Q: What is the target, and where does the binder sit?

A: It is a CENP-V/GFA domain-containing protein from Agaricineae fungi, possibly just one domain of it. A 74-residue helical minibinder lies against a site made of strands, loops and short helices. All structures here are computer models, and the binding outcomes are predictions drawn from them, not measurements.

Q: The target sequence is: MSSSSSSSSPKVRKGSCLCQAIKYEVTGEPITFRICHCGNCKKASGSSFMSNLFFTGKQIRILTGEDKMKFYPDRNTSSGHALNRHFCTECGSNVFLTPTSPQAIAKDVKIVTTGTLDDPFSTPVKAELFPEQKADWVVGIHVQPSKPKL

The starting binder is: QELPDMAEVDRLAAEAERILDRISGYDDPPAKRLKYAITHFLHEVQFMGLTEAVFQRMKREIRALLREFLRAQQ

How do they meet?

A: Mostly through the binder's second helix. Its Y36 and H40 rest on the target's F130, its H43 and F47 meet the target's F54, and its E44 and M48 reach the target loop around S78. Each variant is compared with the incumbent, the best design so far.

Q: What does L12→F do in the binder's first helix?

A: Predicted binding is stronger, and this variant becomes the incumbent. Neither side chain keeps contact with the target, so the larger ring may act by adjusting the binder's own packing. Elsewhere, the backbone of binder V45 and Q46 gains hydrogen bonds to target K107, and binder F47 shifts from target V109 toward I31. Binder E44 and F47 lose their hydrogen bonds to target S78 and S101.

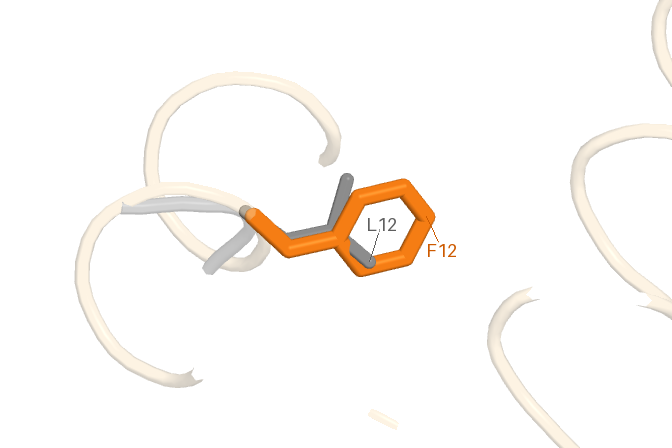
L12→F, with the old side chain gray and the new one orange; target residues, blue in these close-ups, are too distant to appear. Only one of the repeated predictions is pictured each time, with dashes for its possible hydrogen bonds; some don't hold up in repeat predictions, and the text doesn't count them.

Q: And H43→Y, in the second helix?

A: Predicted binding is about the same, so H43 stays. Tyrosine packs against the target's F54 and L129 as histidine does, but gives up the hydrogen bond to target R34. Ring packing may suffice here, or new contacts may compensate, such as binder Y36 bonding to the backbone of target F130.

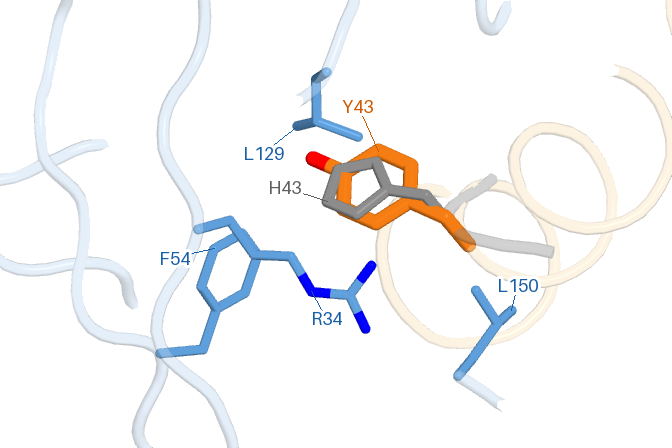
H43→Y with target R34, F54, L129 and L150.

Q: What about G49→E, in the loop after that helix?

A: It is far less likely to bind, by the model. Glycine only grazes the target's S79, S101 and Q103, and with glutamate no reliable binding arrangement emerges. A side chain may crowd this spot, or the turn may need backbone angles that favor glycine.

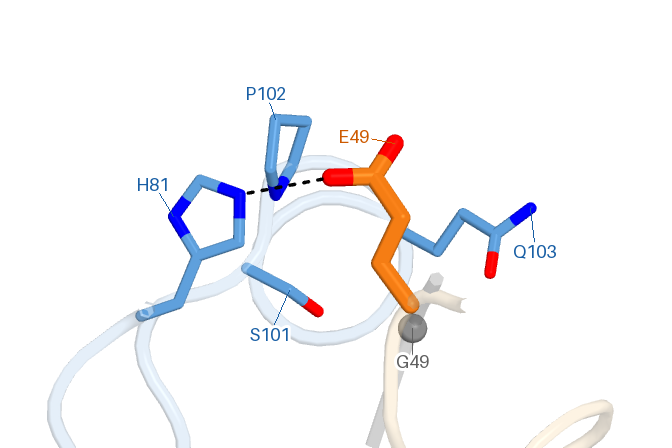
G49→E with target H81, S101, P102 and Q103.

Q: How does E44→P fare?

A: Predicted binding is much weaker. The incumbent's glutamate only brushes target S78, so there is little direct contact to lose, yet the variant cannot be placed with confidence. Proline lacks the backbone hydrogen-bond donor a helix needs and probably distorts the main binding helix.

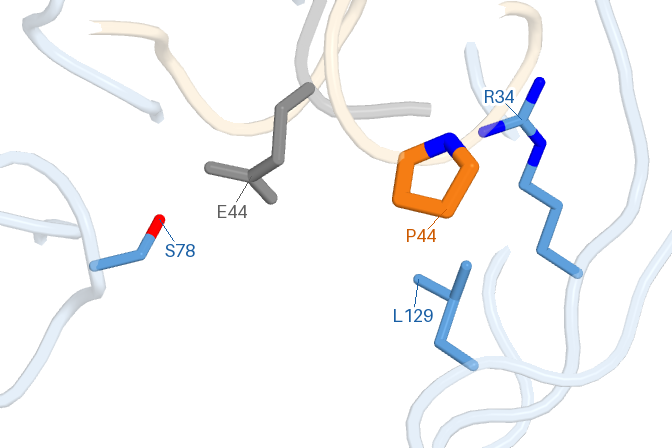
E44→P with target R34, S78 and L129.

Q: What happens with G49→I?

A: This is a far poorer predicted binder, with no dependable fit to the target. A hydrophobic side chain does as badly as an acidic one where glycine skims target S101 and Q103, which points to space or backbone shape more than charge.

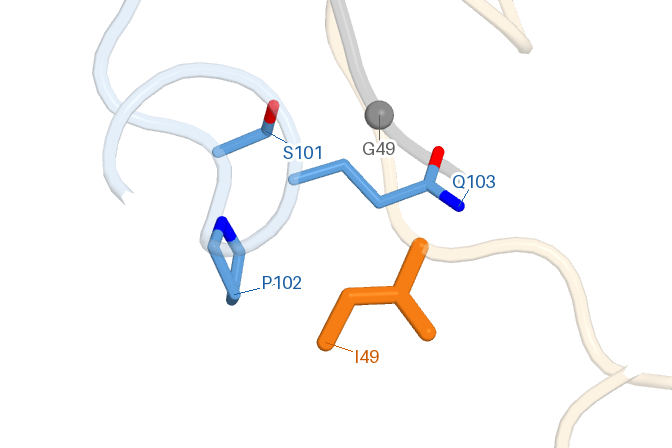
G49→I with target S101, P102 and Q103.

Q: And H43→Q?

A: Predicted binding is weaker. Glutamine keeps the hydrogen bond to target R34 and the packing on F54 and L129, so the contacts alone don't explain the drop. Since tyrosine holds level without that bond, a flat ring may suit this surface better than a flexible amide.

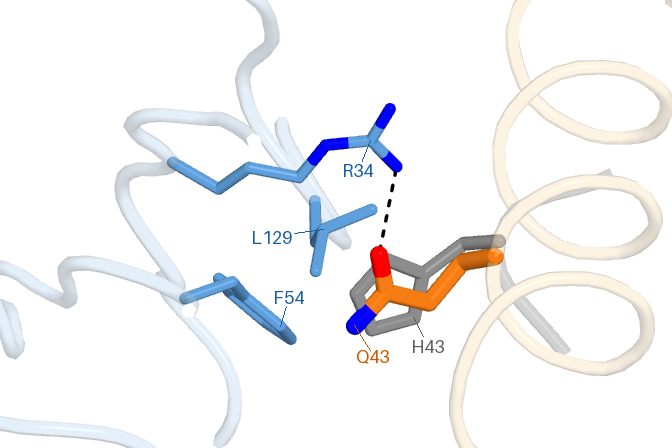
H43→Q with target R34, F54 and L129.

Q: What comes of T39→I, a turn earlier in the helix?

A: It is more likely to bind, by the model, and joins F12 in the incumbent. Both residues only lightly touch the target's A127, E128 and L129. Isoleucine keeps threonine's branching near the backbone but is nonpolar, which may seat the helix better. Binder H40 and E44 gain hydrogen bonds to target S78, and E44 packs on S79, while binder T51 and V54 lose packing on that loop.

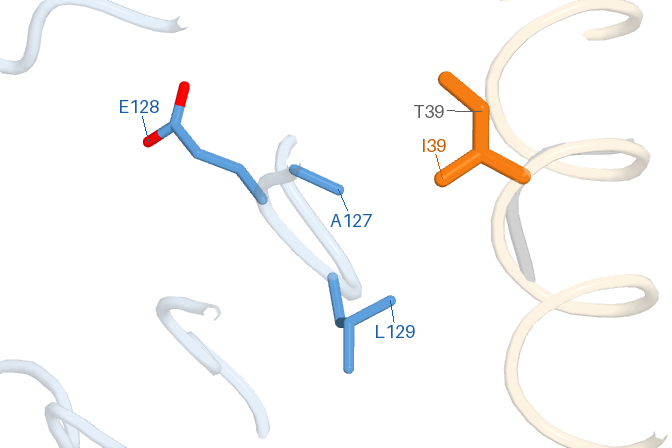
T39→I with target A127, E128 and L129.

Q: Does A72→S, near the end of the third helix, matter?

A: Predicted binding is essentially unchanged, and A72 is kept. Neither residue holds any contact with the target, so the added hydroxyl has no partner there.

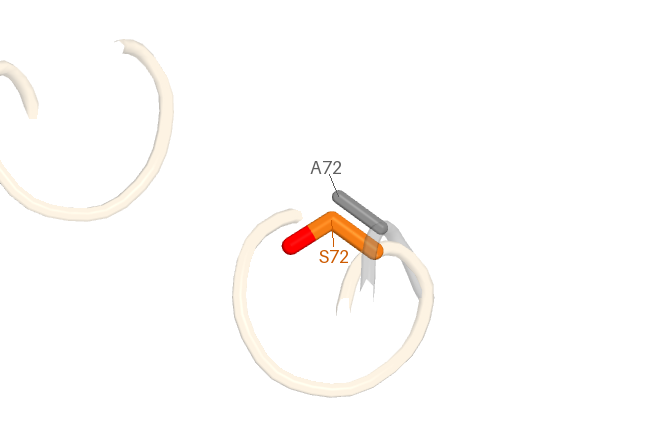
A72→S, with no target residue near enough to draw.

Q: What about E44→Q?

A: The variant is about as likely to bind, by the model, and is not adopted. Glutamate now hydrogen-bonds to target S78 and packs on S79, whereas glutamine merely brushes both. Binder M48 gains packing on target I111, and binder L50 loses a backbone hydrogen bond to target H81. The negative charge seems dispensable.

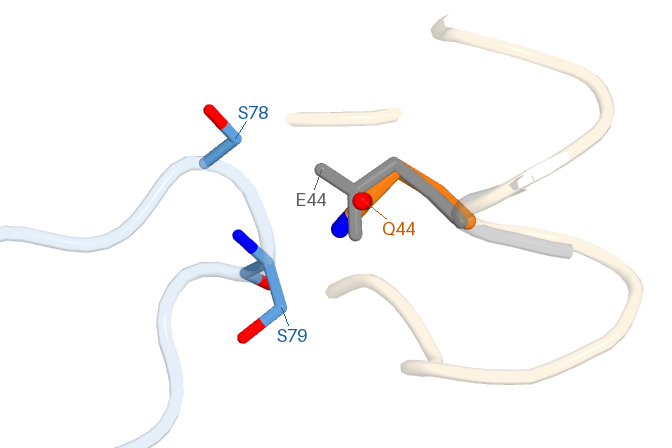
E44→Q with target S78 and S79.

Q: And G49→R?

A: Predicted binding is far weaker, and no trustworthy complex forms. Glycine sits just within reach of the target's S79, H81, S101 and Q103. Acidic, hydrophobic and basic replacements all fare alike, suggesting that this turn needs glycine's small size or flexibility.

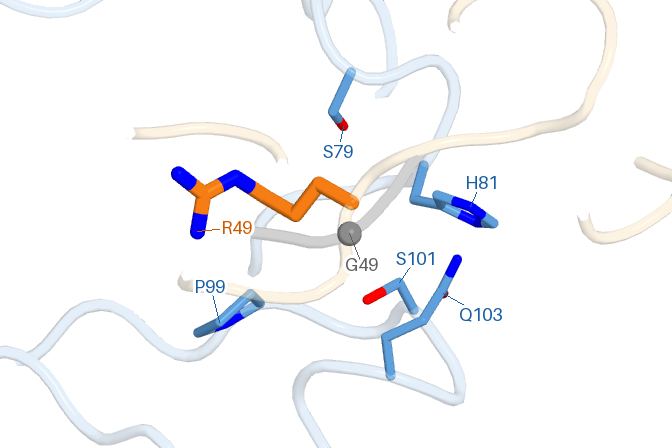
G49→R laid onto the earlier design's pose, with target S79, H81, P99, S101 and Q103.

Q: How does F47→L do, late in the second helix?

A: It makes a poorer predicted binder. Phenylalanine spreads across the target's I31, T32, R34 and F54. Leucine keeps only F54 of these and meets P148 and L150 in the target's tail instead. Binder H43 loses its hold on R34 and F54, and H40 its bond to S78, though binder Y36 and I39 gain some packing. The broad ring seems to position its neighbors as well as cover the strands.

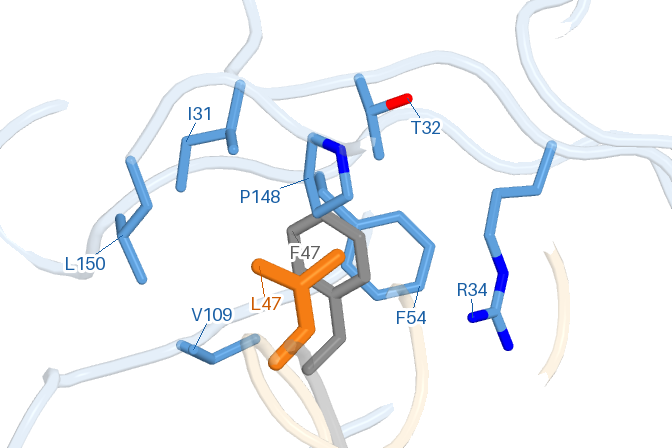
F47→L with target I31, T32, R34, F54, V109, P148 and L150.

Q: What about F47→A?

A: By the model, it is much less likely to bind, and it finds no convincing position on the target. A methyl group cannot span the surface from target I31 to F54. The decline from phenylalanine through leucine to alanine suggests that this patch needs a large hydrophobic side chain.

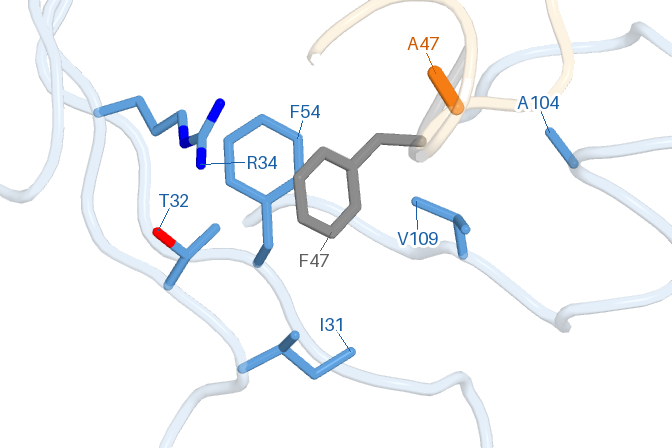
F47→A laid onto the earlier design's pose, with target I31, T32, R34, F54, A104 and V109.

Q: What does E44→D do?

A: Predicted binding holds about level, so the incumbent stands. The shorter aspartate keeps the charge but only grazes target S78 and S79. As with glutamine, giving up the hydrogen bond to S78 has no evident cost.

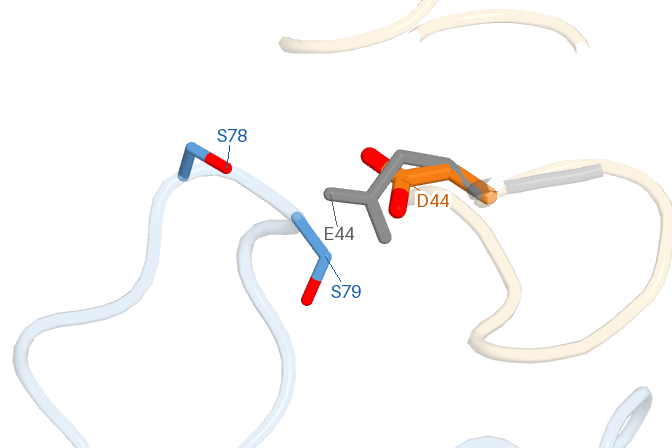
E44→D with target S78 and S79.

Q: And I39→L?

A: Predicted binding is weaker. Isoleucine's light touch on target A127, E128 and L129 gives way to no lasting contact. The two side chains are equal in size and both nonpolar, so the position of the branch probably matters.

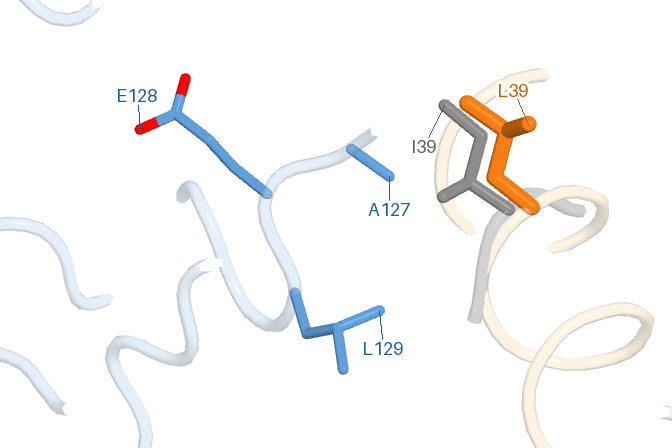
I39→L with target A127, E128 and L129.

Q: What happens with L50→Y, in the binder's loop?

A: The result is a poorer predicted binder. Leucine's backbone hydrogen-bonds to the target's H81 and Q103, and with tyrosine only the Q103 bond remains. The bulkier ring may disturb the loop, but E44→Q loses the same H81 bond harmlessly, so that loss is not a full explanation.

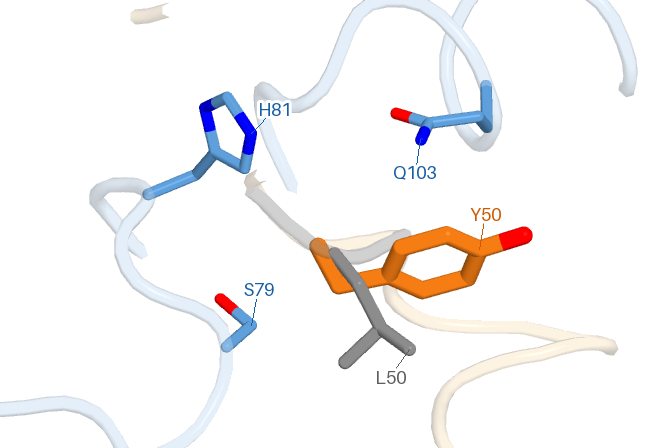
L50→Y with target S79, H81 and Q103.

Q: How about M6→S, near the start of the binder?

A: It is less likely to bind, by the model. Methionine just reaches target Q103, while serine makes no stable contact. Binder L50 and T51 also lose backbone hydrogen bonds to target H81 and S79, and E44 its packing on S79. The long nonpolar side chain may help brace the binder's loop.

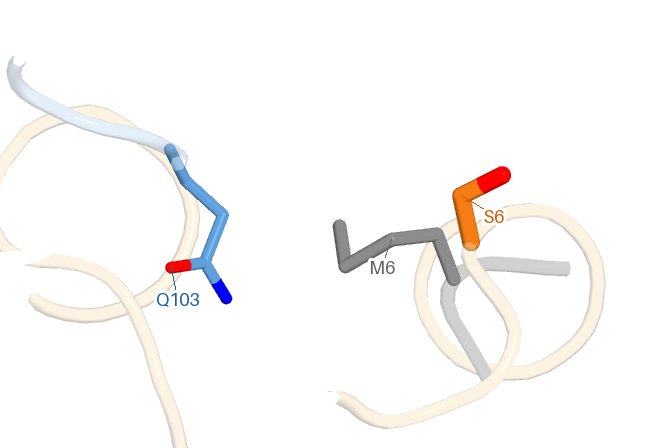
M6→S with target Q103.

Q: And E44→L?

A: Predicted binding is stronger, and this variant becomes the incumbent. Leucine gives up the hydrogen bond to target S78 but still packs on S79. Binder M48 gains target I111 and L50 loses its bond to H81, but both also happen with glutamine, which brings no gain. More plausibly, a nonpolar, helix-friendly residue is easier to bury here than glutamate, glutamine or aspartate.

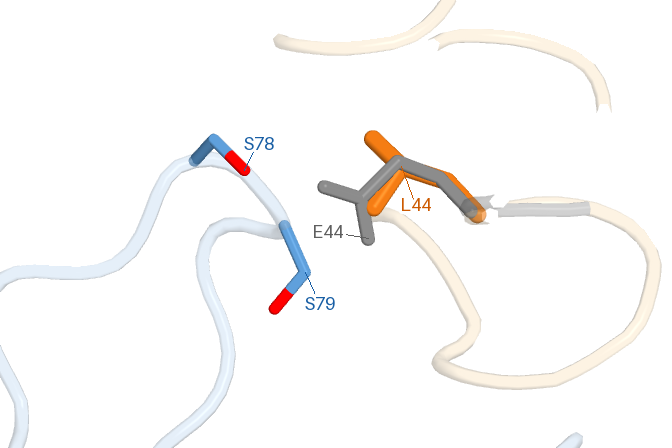
E44→L with target S78 and S79.

Q: What about Q73→R, at the binder's far end?

A: It is an equally good predicted binder, more or less, and Q73 stays. Neither side chain engages the target, so the added positive charge has no partner at the interface.

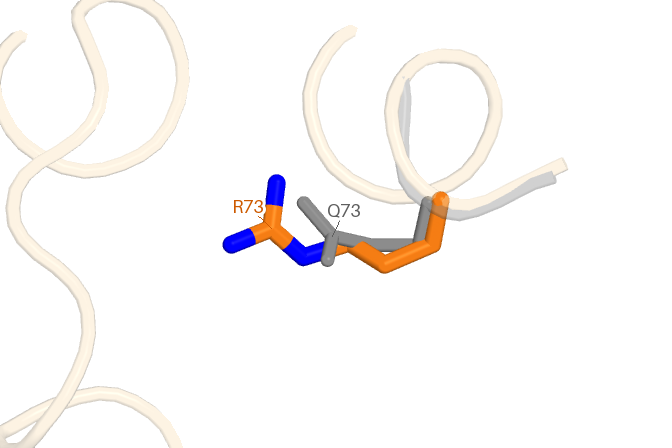
Q73→R, with no target residue near enough to draw.

Q: Which design comes out best overall?

A: The one carrying L12→F + T39→I + E44→L. It is a far better predicted binder than the start, and its modeled interface is confident.

Its sequence is: QELPDMAEVDRFAAEAERILDRISGYDDPPAKRLKYAIIHFLHLVQFMGLTEAVFQRMKREIRALLREFLRAQQ

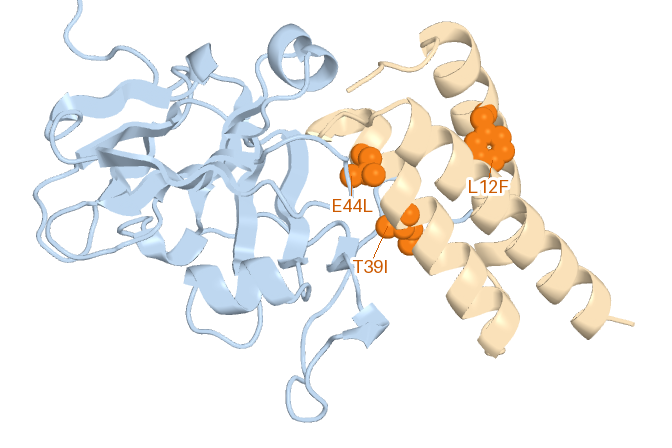
The final complex, with the target pale blue, the binder pale orange and the side chains that differ from the start as orange spheres.

Q: What does this target want from a binder?

A: The predictions favor an intact second helix with a large aromatic at binder position 47, covering target I31, T32, R34 and F54. They favor a ring at 43 against target F54 and L129, isoleucine at 39, and leucine at 44 against target S79. Glycine at 49 and leucine at 50 suit the following loop, while M6 and F12 appear to give support from the first helix.

Other contacts are modeled but untested by replacement. Binder Y36 and H40 cover target F130 to E132, M48 packs on target L83, P99 and I111, and D21 forms a salt bridge with target K147. Backbone hydrogen bonds link binder V45 and Q46 to target K107, and binder T51 to target S79.

The predictions argue most strongly against proline at binder position 44, a bulky side chain at 49 and alanine at 47. They also disfavor leucine at 39 or 47, glutamine at 43, tyrosine at 50 and serine at 6.